The target is the chromosome replication initiation inhibitor protein.

Target sequence: MRAGFKKINTFLMVVETGSFEEAAKRLYITPSAVSLRLSSLENEVGEKLILRRRPCVPTAKGEIFYQYALALREVKLQLDNAFNSKAADDK

Starting nanobody, numbered sequentially along its chain: EVQLVESGGGVVQPGRSLRLSCAASGFTLSSYSMHWVRQAPGKGLEWIGNILPFGITSYNPSLKSLVTISRDDSTNTLYLQMNSLRAEDTAIYYCARISYYSRITGSWYFSYWGKGTLVTVSS

Every binding outcome here is computed from a predicted structure, and neither is measured.

Evaluate S31D+I104V: is the predicted binder better, worse or equivalent? Better. In CDR1, D31 keeps the serine's hydrogen bond and close contact with target Y68. In CDR3, the smaller V104 rests against target T17, as isoleucine does. The contacts do not explain the gain or show which change provides it. Both changes enter the baseline, the best design so far, on which each trial is built and against which it is judged.

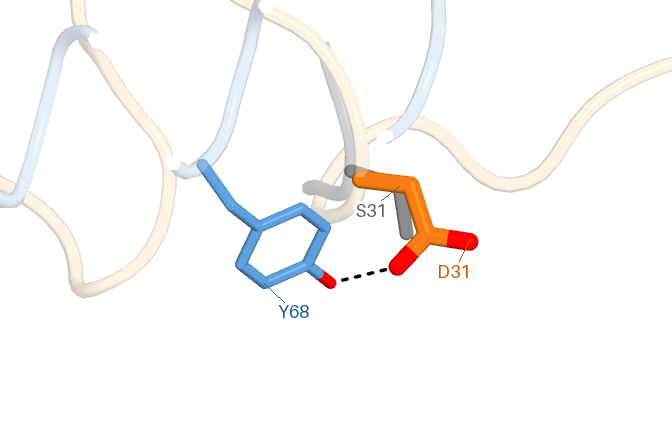
S31D is shown beside target Y68, with the old side chain in gray, the new one in orange and the target in blue. Dashes in these pictures mark polar contacts in a single prediction; the text follows the consensus of the predictions, so the two can differ.

If we introduce Y32I+V104W, should we expect the binder to improve? No, expect a steep decline. In the baseline, binder Y32 lies against target Q67 and binder V104 against target T17. The variant cannot be placed reliably on the target, so its contacts are unknown. Losing the ring at 32 or crowding the site at 104 could each be responsible. Neither change is kept.

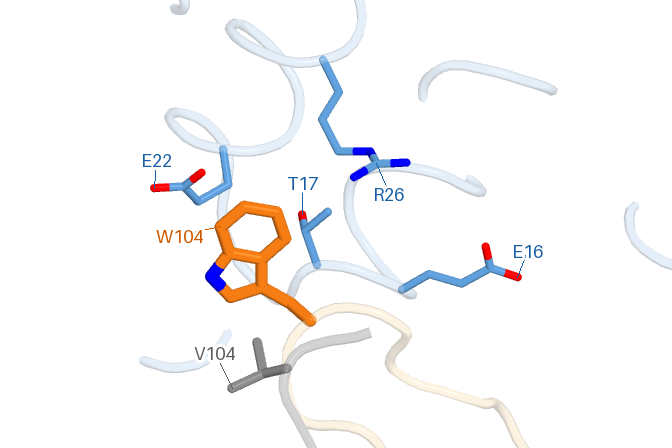
V104W is shown with target E16, T17, E22 and R26.

Is predicted binding gained or reduced with D31Y+I56W? Reduced. Binder Y31 only grazes target Q67 and Y68, losing the aspartate's hydrogen bond. In CDR2, W56 hydrogen-bonds to target E74 and reaches Q78, but it gives up the isoleucine's contact with target A71, which binder P53 also loses. The new contacts apparently fail to repay these losses, and the baseline stays.

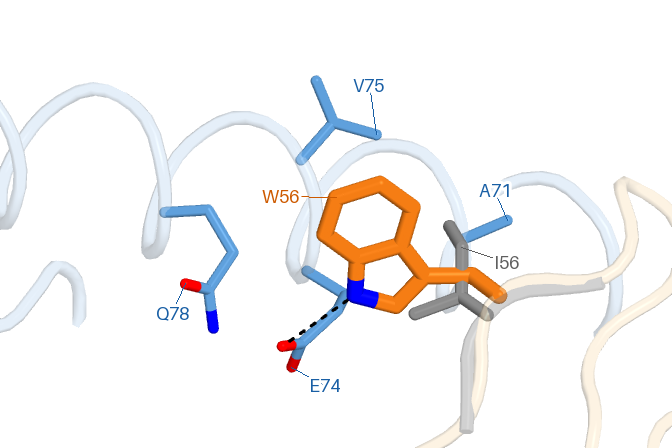
I56W is shown with target A71, E74, V75 and Q78.

Does L52I+S102E make this a better binder in the prediction? No, a far worse one. Binder L52 normally sits against target A71, while binder S102 brushes target E16. No dependable bound arrangement emerges for the variant. Glutamate at 102 may be repelled by E16, or isoleucine's branch near the backbone may fit poorly at 52. Both changes are dropped.

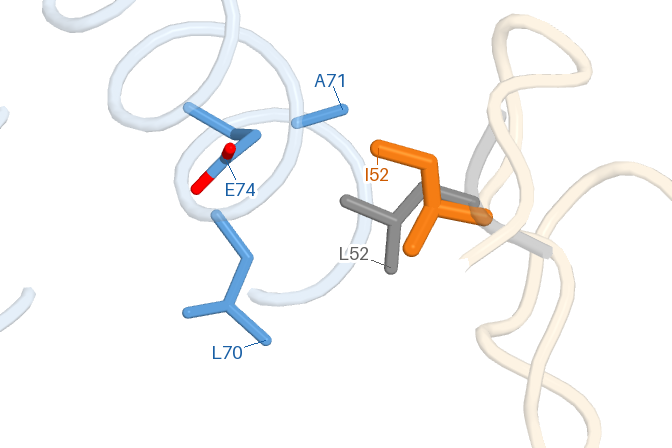
L52I is shown with target L70, A71 and E74.

How does R103P compare in predicted binding: better, worse or equivalent? Much worse. Binder R103 lies along target M13, E16, T17 and R26, and holds E16 through both a salt bridge and a backbone-to-backbone hydrogen bond. Proline leaves only a faint contact with E16. The damage spreads through CDR3, where I98 loses its backbone bond to target Q67, and V104 and W108 part from target T17 and L70, respectively. Proline lacks an amide hydrogen and restricts the backbone, so it probably disrupts the loop's shape. The baseline keeps R103.

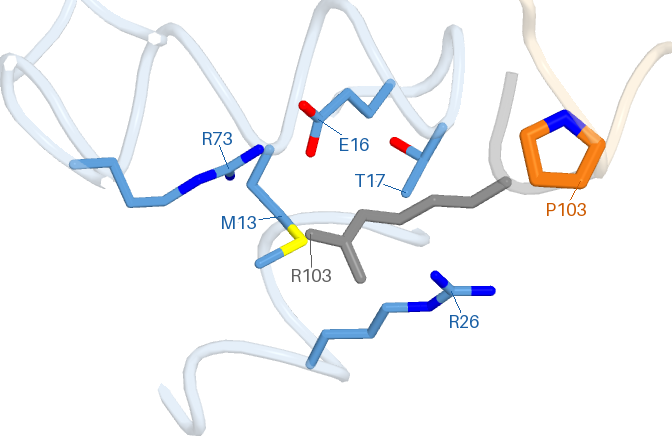
R103P is shown with target M13, E16, T17, R26 and R73.

Should we expect an improvement from I56N+Y101K? No, expect a decline. Binder I56 fits against target A71 and E74, whereas the polar asparagine only skims E74 and V75. Binder K101 preserves the backbone bond to target Y66 but lacks the tyrosine's contact with target E16. Elsewhere, binder F54 gains target L72 and binder Y100 loses target P58. Poorer packing at either changed position could explain the result, and the baseline stands.

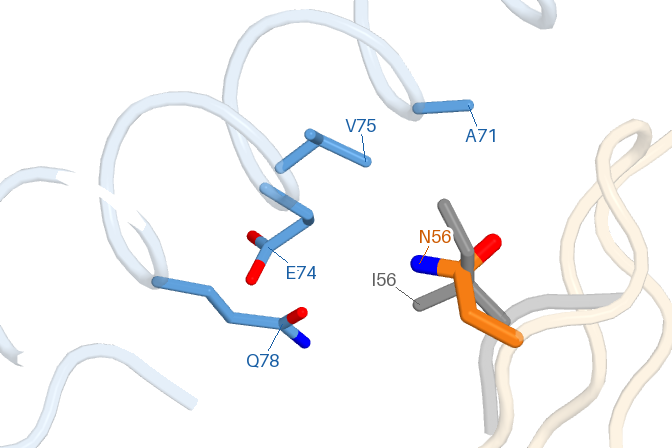
I56N is shown with target A71, E74, V75 and Q78.

With Y100N+S111Y, is modelled binding gained or reduced? Greatly reduced. In the baseline, binder Y100 nestles against target V15, P58 and Y66, while binder S111 hardly reaches target E63. The variant's position on the target is uncertain. A small polar asparagine probably cannot cover that largely nonpolar patch, although added bulk at 111 may also interfere. Neither change goes forward.

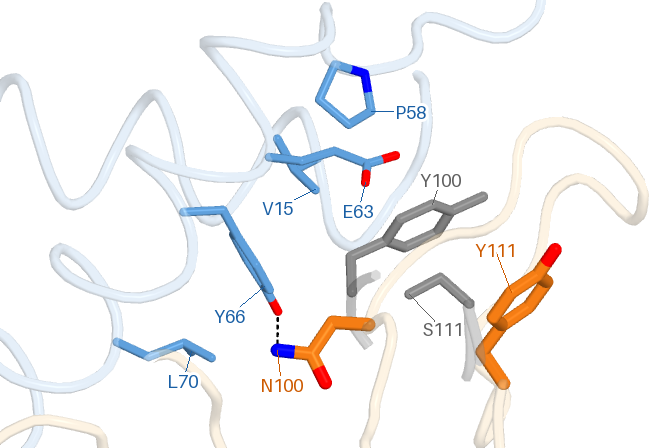
Y100N+S111Y is shown with target V15, P58, E63, Y66 and L70.

Does L52M+V104T give a better predicted binder? No, a worse one. Binder M52 keeps the contact with target A71 and adds E74, but binder T104 sits only loosely by target E16 and T17, where valine rests against T17. Binder S33 also loses its side-chain hydrogen bond to target Q67, and binder I56 and Y100 lose target A71 and P58, respectively. These scattered losses suggest a shifted fit, and the pair is set aside.

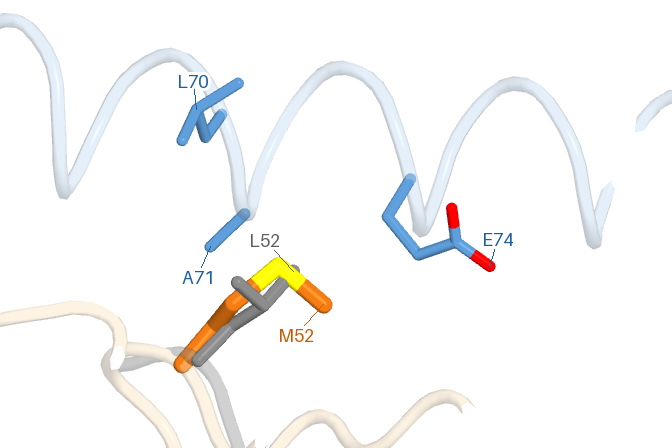
L52M is shown with target L70, A71 and E74.

Evaluate S30G+R103Q: is predicted binding better, worse or equivalent? About equivalent. Binder position 30 is at the fringe of target Y68 with either residue. Binder Q103 gives up the salt bridge to target E16 but keeps the backbone bond, and forms hydrogen bonds with target E16 and R26. Removing a positive charge near target R26 and R73 may offset the losses, which include binder S99's bond to target E63 and binder Y100's contact with target P58. The baseline is unchanged.

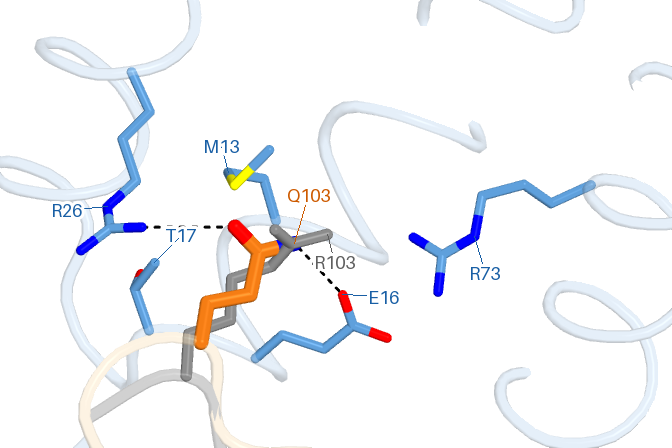
R103Q is shown with target M13, E16, T17, R26 and R73.

If we introduce F110Y, should we expect the binder to improve? Yes, improvement is expected. Neither residue at this CDR3 position makes a lasting contact with the target, and the only difference elsewhere is that binder Y100 loses target P58. The contacts therefore do not explain the gain, though the added hydroxyl might help support the loop. Y110 joins the baseline.

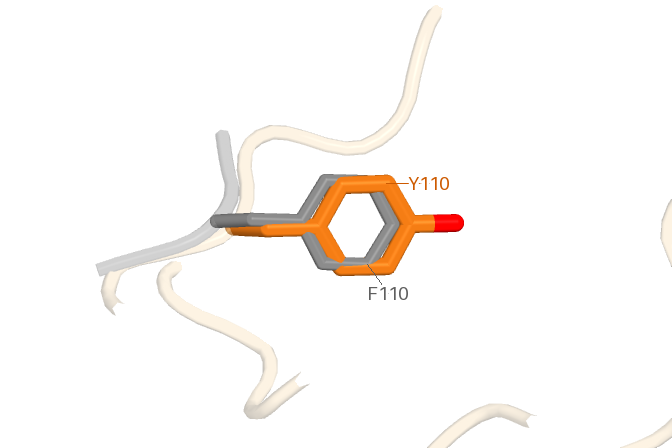
F110Y is shown with no target residue close enough to draw.

Is computed binding gained or reduced with P53F? Sharply reduced. In CDR2, P53 fits against Q67, Y68 and A71 on a target helix, whereas phenylalanine meets only Y68. Binder D31 loses its hold on target Y68, and binder S33 its side-chain bond to target Q67. New contacts by binder F54, I98 and Y100 do not compensate. The large ring probably prevents close seating against the helix, and P53 stays.

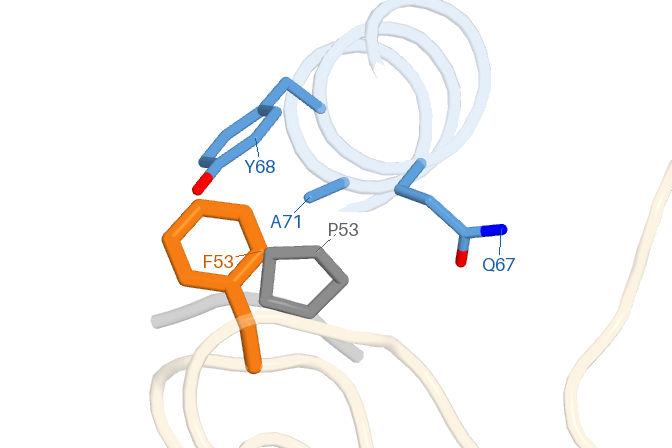
P53F is shown with target Q67, Y68 and A71.

Is D31I+R103L predicted to make a better binder? No, it is about the same. Binder I31 still touches target Y68, without the hydrogen bond. Binder L103 loses the salt bridge but retains the backbone bond to target E16 and lies against E16 and R26, while binder V104 slips off target T17. As with glutamine, the result suggests that the backbone bond at 103 matters more than a positive charge. Neither change is adopted.

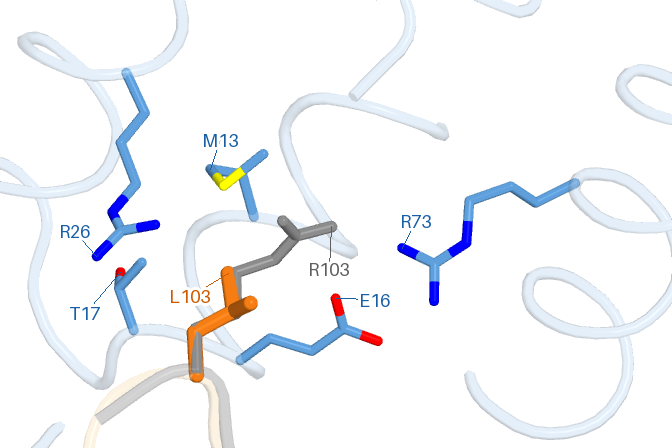
R103L is shown with target M13, E16, T17, R26 and R73.

Is the modelled binder better, worse or equivalent with Y100E+V104I? Far worse. In the baseline, binder Y100 covers target V15 and Y66, and binder V104 meets target T17. The variant has no trustworthy placement. Because the starting design accommodates I104, suspicion falls on Y100E, which puts a charge where an aromatic ring meets a largely nonpolar surface. This agrees with the asparagine trial, although neither isolates position 100. The baseline holds.

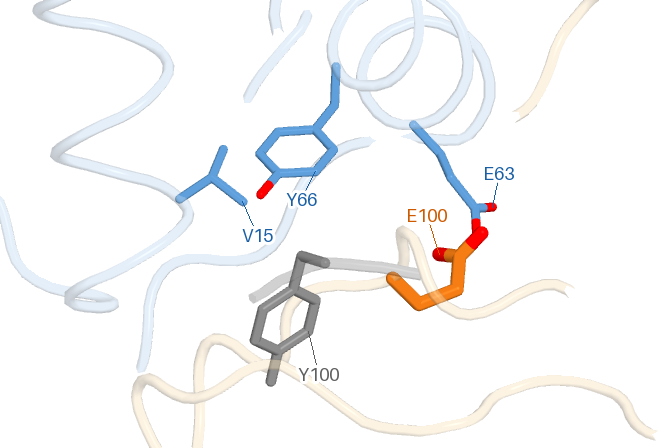
Y100E is shown with target V15, E63 and Y66, with the variant laid onto the earlier design's pose.

Would we expect I98A+R103D to improve the binder? Yes, a gain is expected. Binder A98 keeps the backbone bond to target Q67. Binder D103 keeps the backbone bond to target E16 and switches salt-bridge partners, from E16 to target R26. Pairing with R26, which would repel arginine, may outweigh the like charge now beside E16, but the smaller residue at 98 could also help.

Nearby contacts adjust as well. Binder L52 trades target E74 for L70, binder S99 and Y100 settle against target E63 and P58, and binder I56 and Y101 lose target V75 and E16, respectively. Both changes enter the baseline.

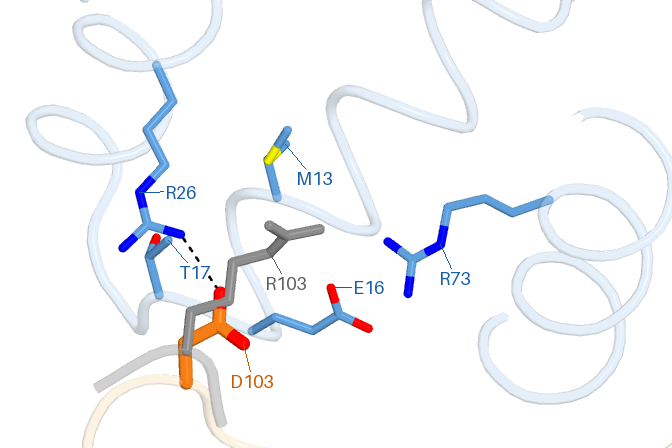
R103D is shown with target M13, E16, T17, R26 and R73.

Does predicted binding rise or fall with S33M+L52Y? It falls. Binder M33 keeps the backbone bond to target Q67 and reaches L70, but cannot replace the serine's side-chain hydrogen bond. Binder Y52 adds target E74 to the leucine's contacts, and binder W108 gains target Y66. However, binder P53 and I56 both lose target A71, suggesting that the larger side chains nudge CDR2 out of position. Both changes are discarded.

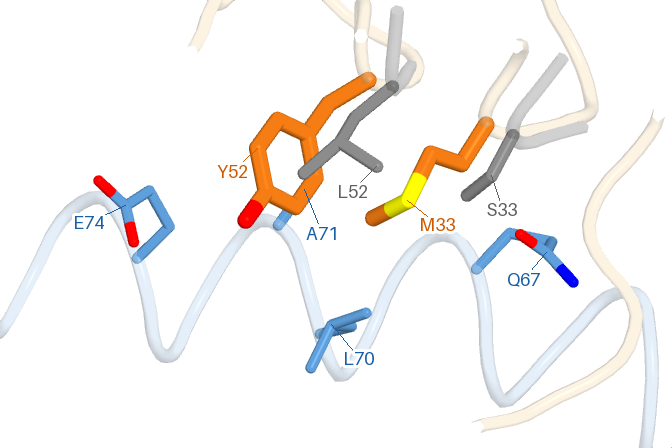
S33M+L52Y is shown with target Q67, L70, A71 and E74.

Does S58K make this a better binder in the prediction? No, it is essentially no different. In CDR2, S58 has no persistent target contact, while lysine forms a salt bridge with target E74. The attraction may be cancelled by the cost of shedding water and restraining a flexible side chain. The baseline retains S58.

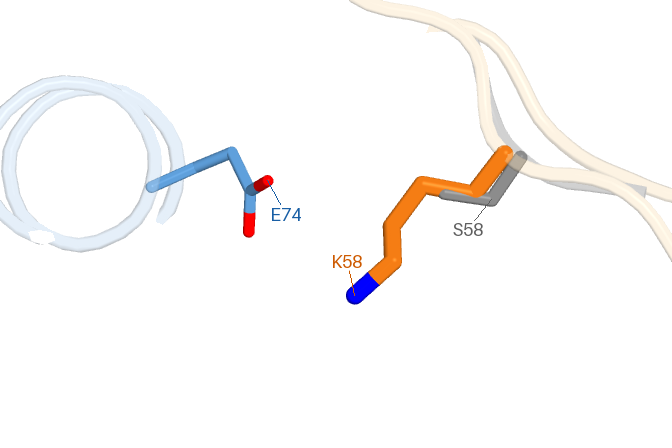
S58K is shown with target E74.

Evaluate P53Q: is the predicted binder better, worse or equivalent? Much worse. Glutamine keeps the proline's contact with target A71 but loses Q67 and Y68. Binder F54 also comes away from target Y68 and A71, and binder I56 from A71. Taken with the phenylalanine result, this suggests that proline's compact, rigid ring both fits the helix and positions its neighbours. P53 remains.

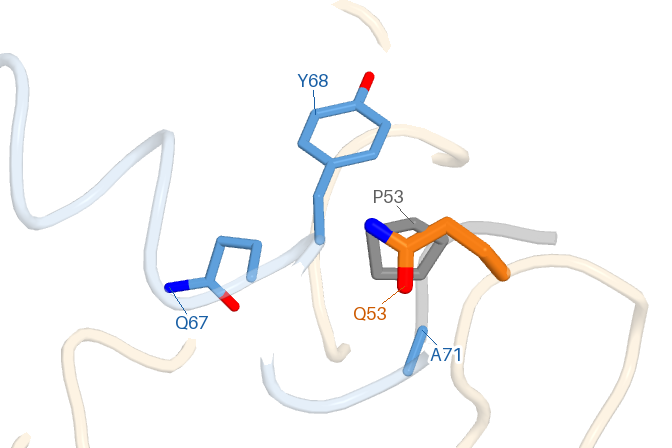
P53Q is shown with target Q67, Y68 and A71.

If we introduce F54R+D103G, should we expect stronger binding? No, expect it to weaken. Binder F54 leans on target Y68 and A71, where arginine finds no stable contact. Binder G103 preserves the backbone bond to target E16 but has no side chain to rest against E16 or pair with target R26. Either loss could account for the decline, and neither change is kept.

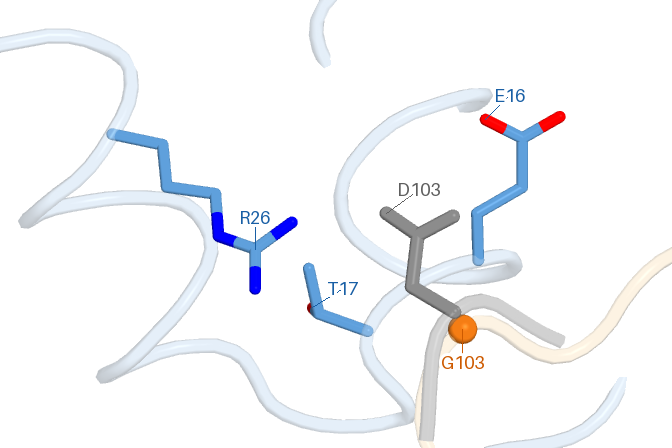
D103G is shown with target E16, T17 and R26.

Is predicted binding gained or reduced with V104D? Greatly reduced. In this baseline, binder V104 makes only glancing contact with target E16 and T17, yet with aspartate the complex can no longer be modelled reliably. Another negative charge beside binder D103 and target E16 may repel both and unsettle the loop. Even a lightly engaged position can be sensitive, and V104 stays.

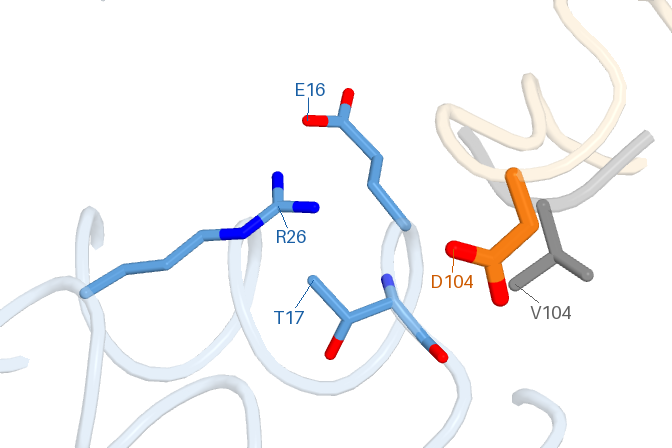
V104D is shown with target E16, T17 and R26, with the variant laid onto the earlier design's pose.

The best design overall carries S31D+I98A+R103D+I104V+F110Y. It is predicted to bind far better than the starting nanobody, and its interface is modelled with confidence.

Final sequence: EVQLVESGGGVVQPGRSLRLSCAASGFTLSDYSMHWVRQAPGKGLEWIGNILPFGITSYNPSLKSLVTISRDDSTNTLYLQMNSLRAEDTAIYYCARASYYSDVTGSWYYSYWGKGTLVTVSS

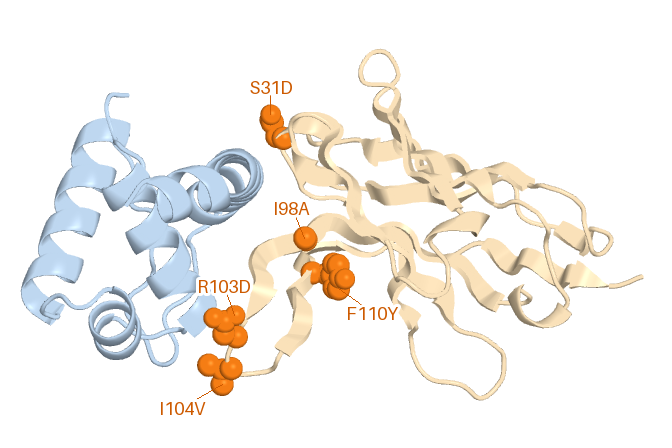
The whole final complex is shown with the target in pale blue, the binder in pale orange and the side chains that differ from the start as orange spheres.

The predictions favor a binder that fits closely along the target helix from E63 to E74. In CDR1, small polar residues supply hydrogen bonds, D31 to target Y68 and S33 to target Q67, although the bond at 31 appears dispensable. The ring of binder Y32 lies over target E63, I64 and Q67. In CDR2, nonpolar L52, P53, F54 and I56 surround target A71, with the clearest evidence for proline at 53.

In CDR3, the favored design engages target E63 through R97 and S99, and target L70 through W108. It has backbone bonds from A98 and S99 to target Q67, and from Y101 to target Y66. An aromatic ring at 100 appears to suit target V15, P58 and Y66. Position 103 accepts varied side chains that preserve the backbone bond to target E16, and aspartate adds a salt bridge to target R26. A small nonpolar residue suits 104, and tyrosine is preferred to phenylalanine at 110 despite making no steady target contact.

The predictions argue most directly against replacing binder P53, placing proline at 103 or placing aspartate at 104. The paired changes also suggest keeping the rings at 32, 54 and 100, and avoiding extra bulk at 33, 52 and 56. An added contact, even a salt bridge, does not by itself mean better predicted binding.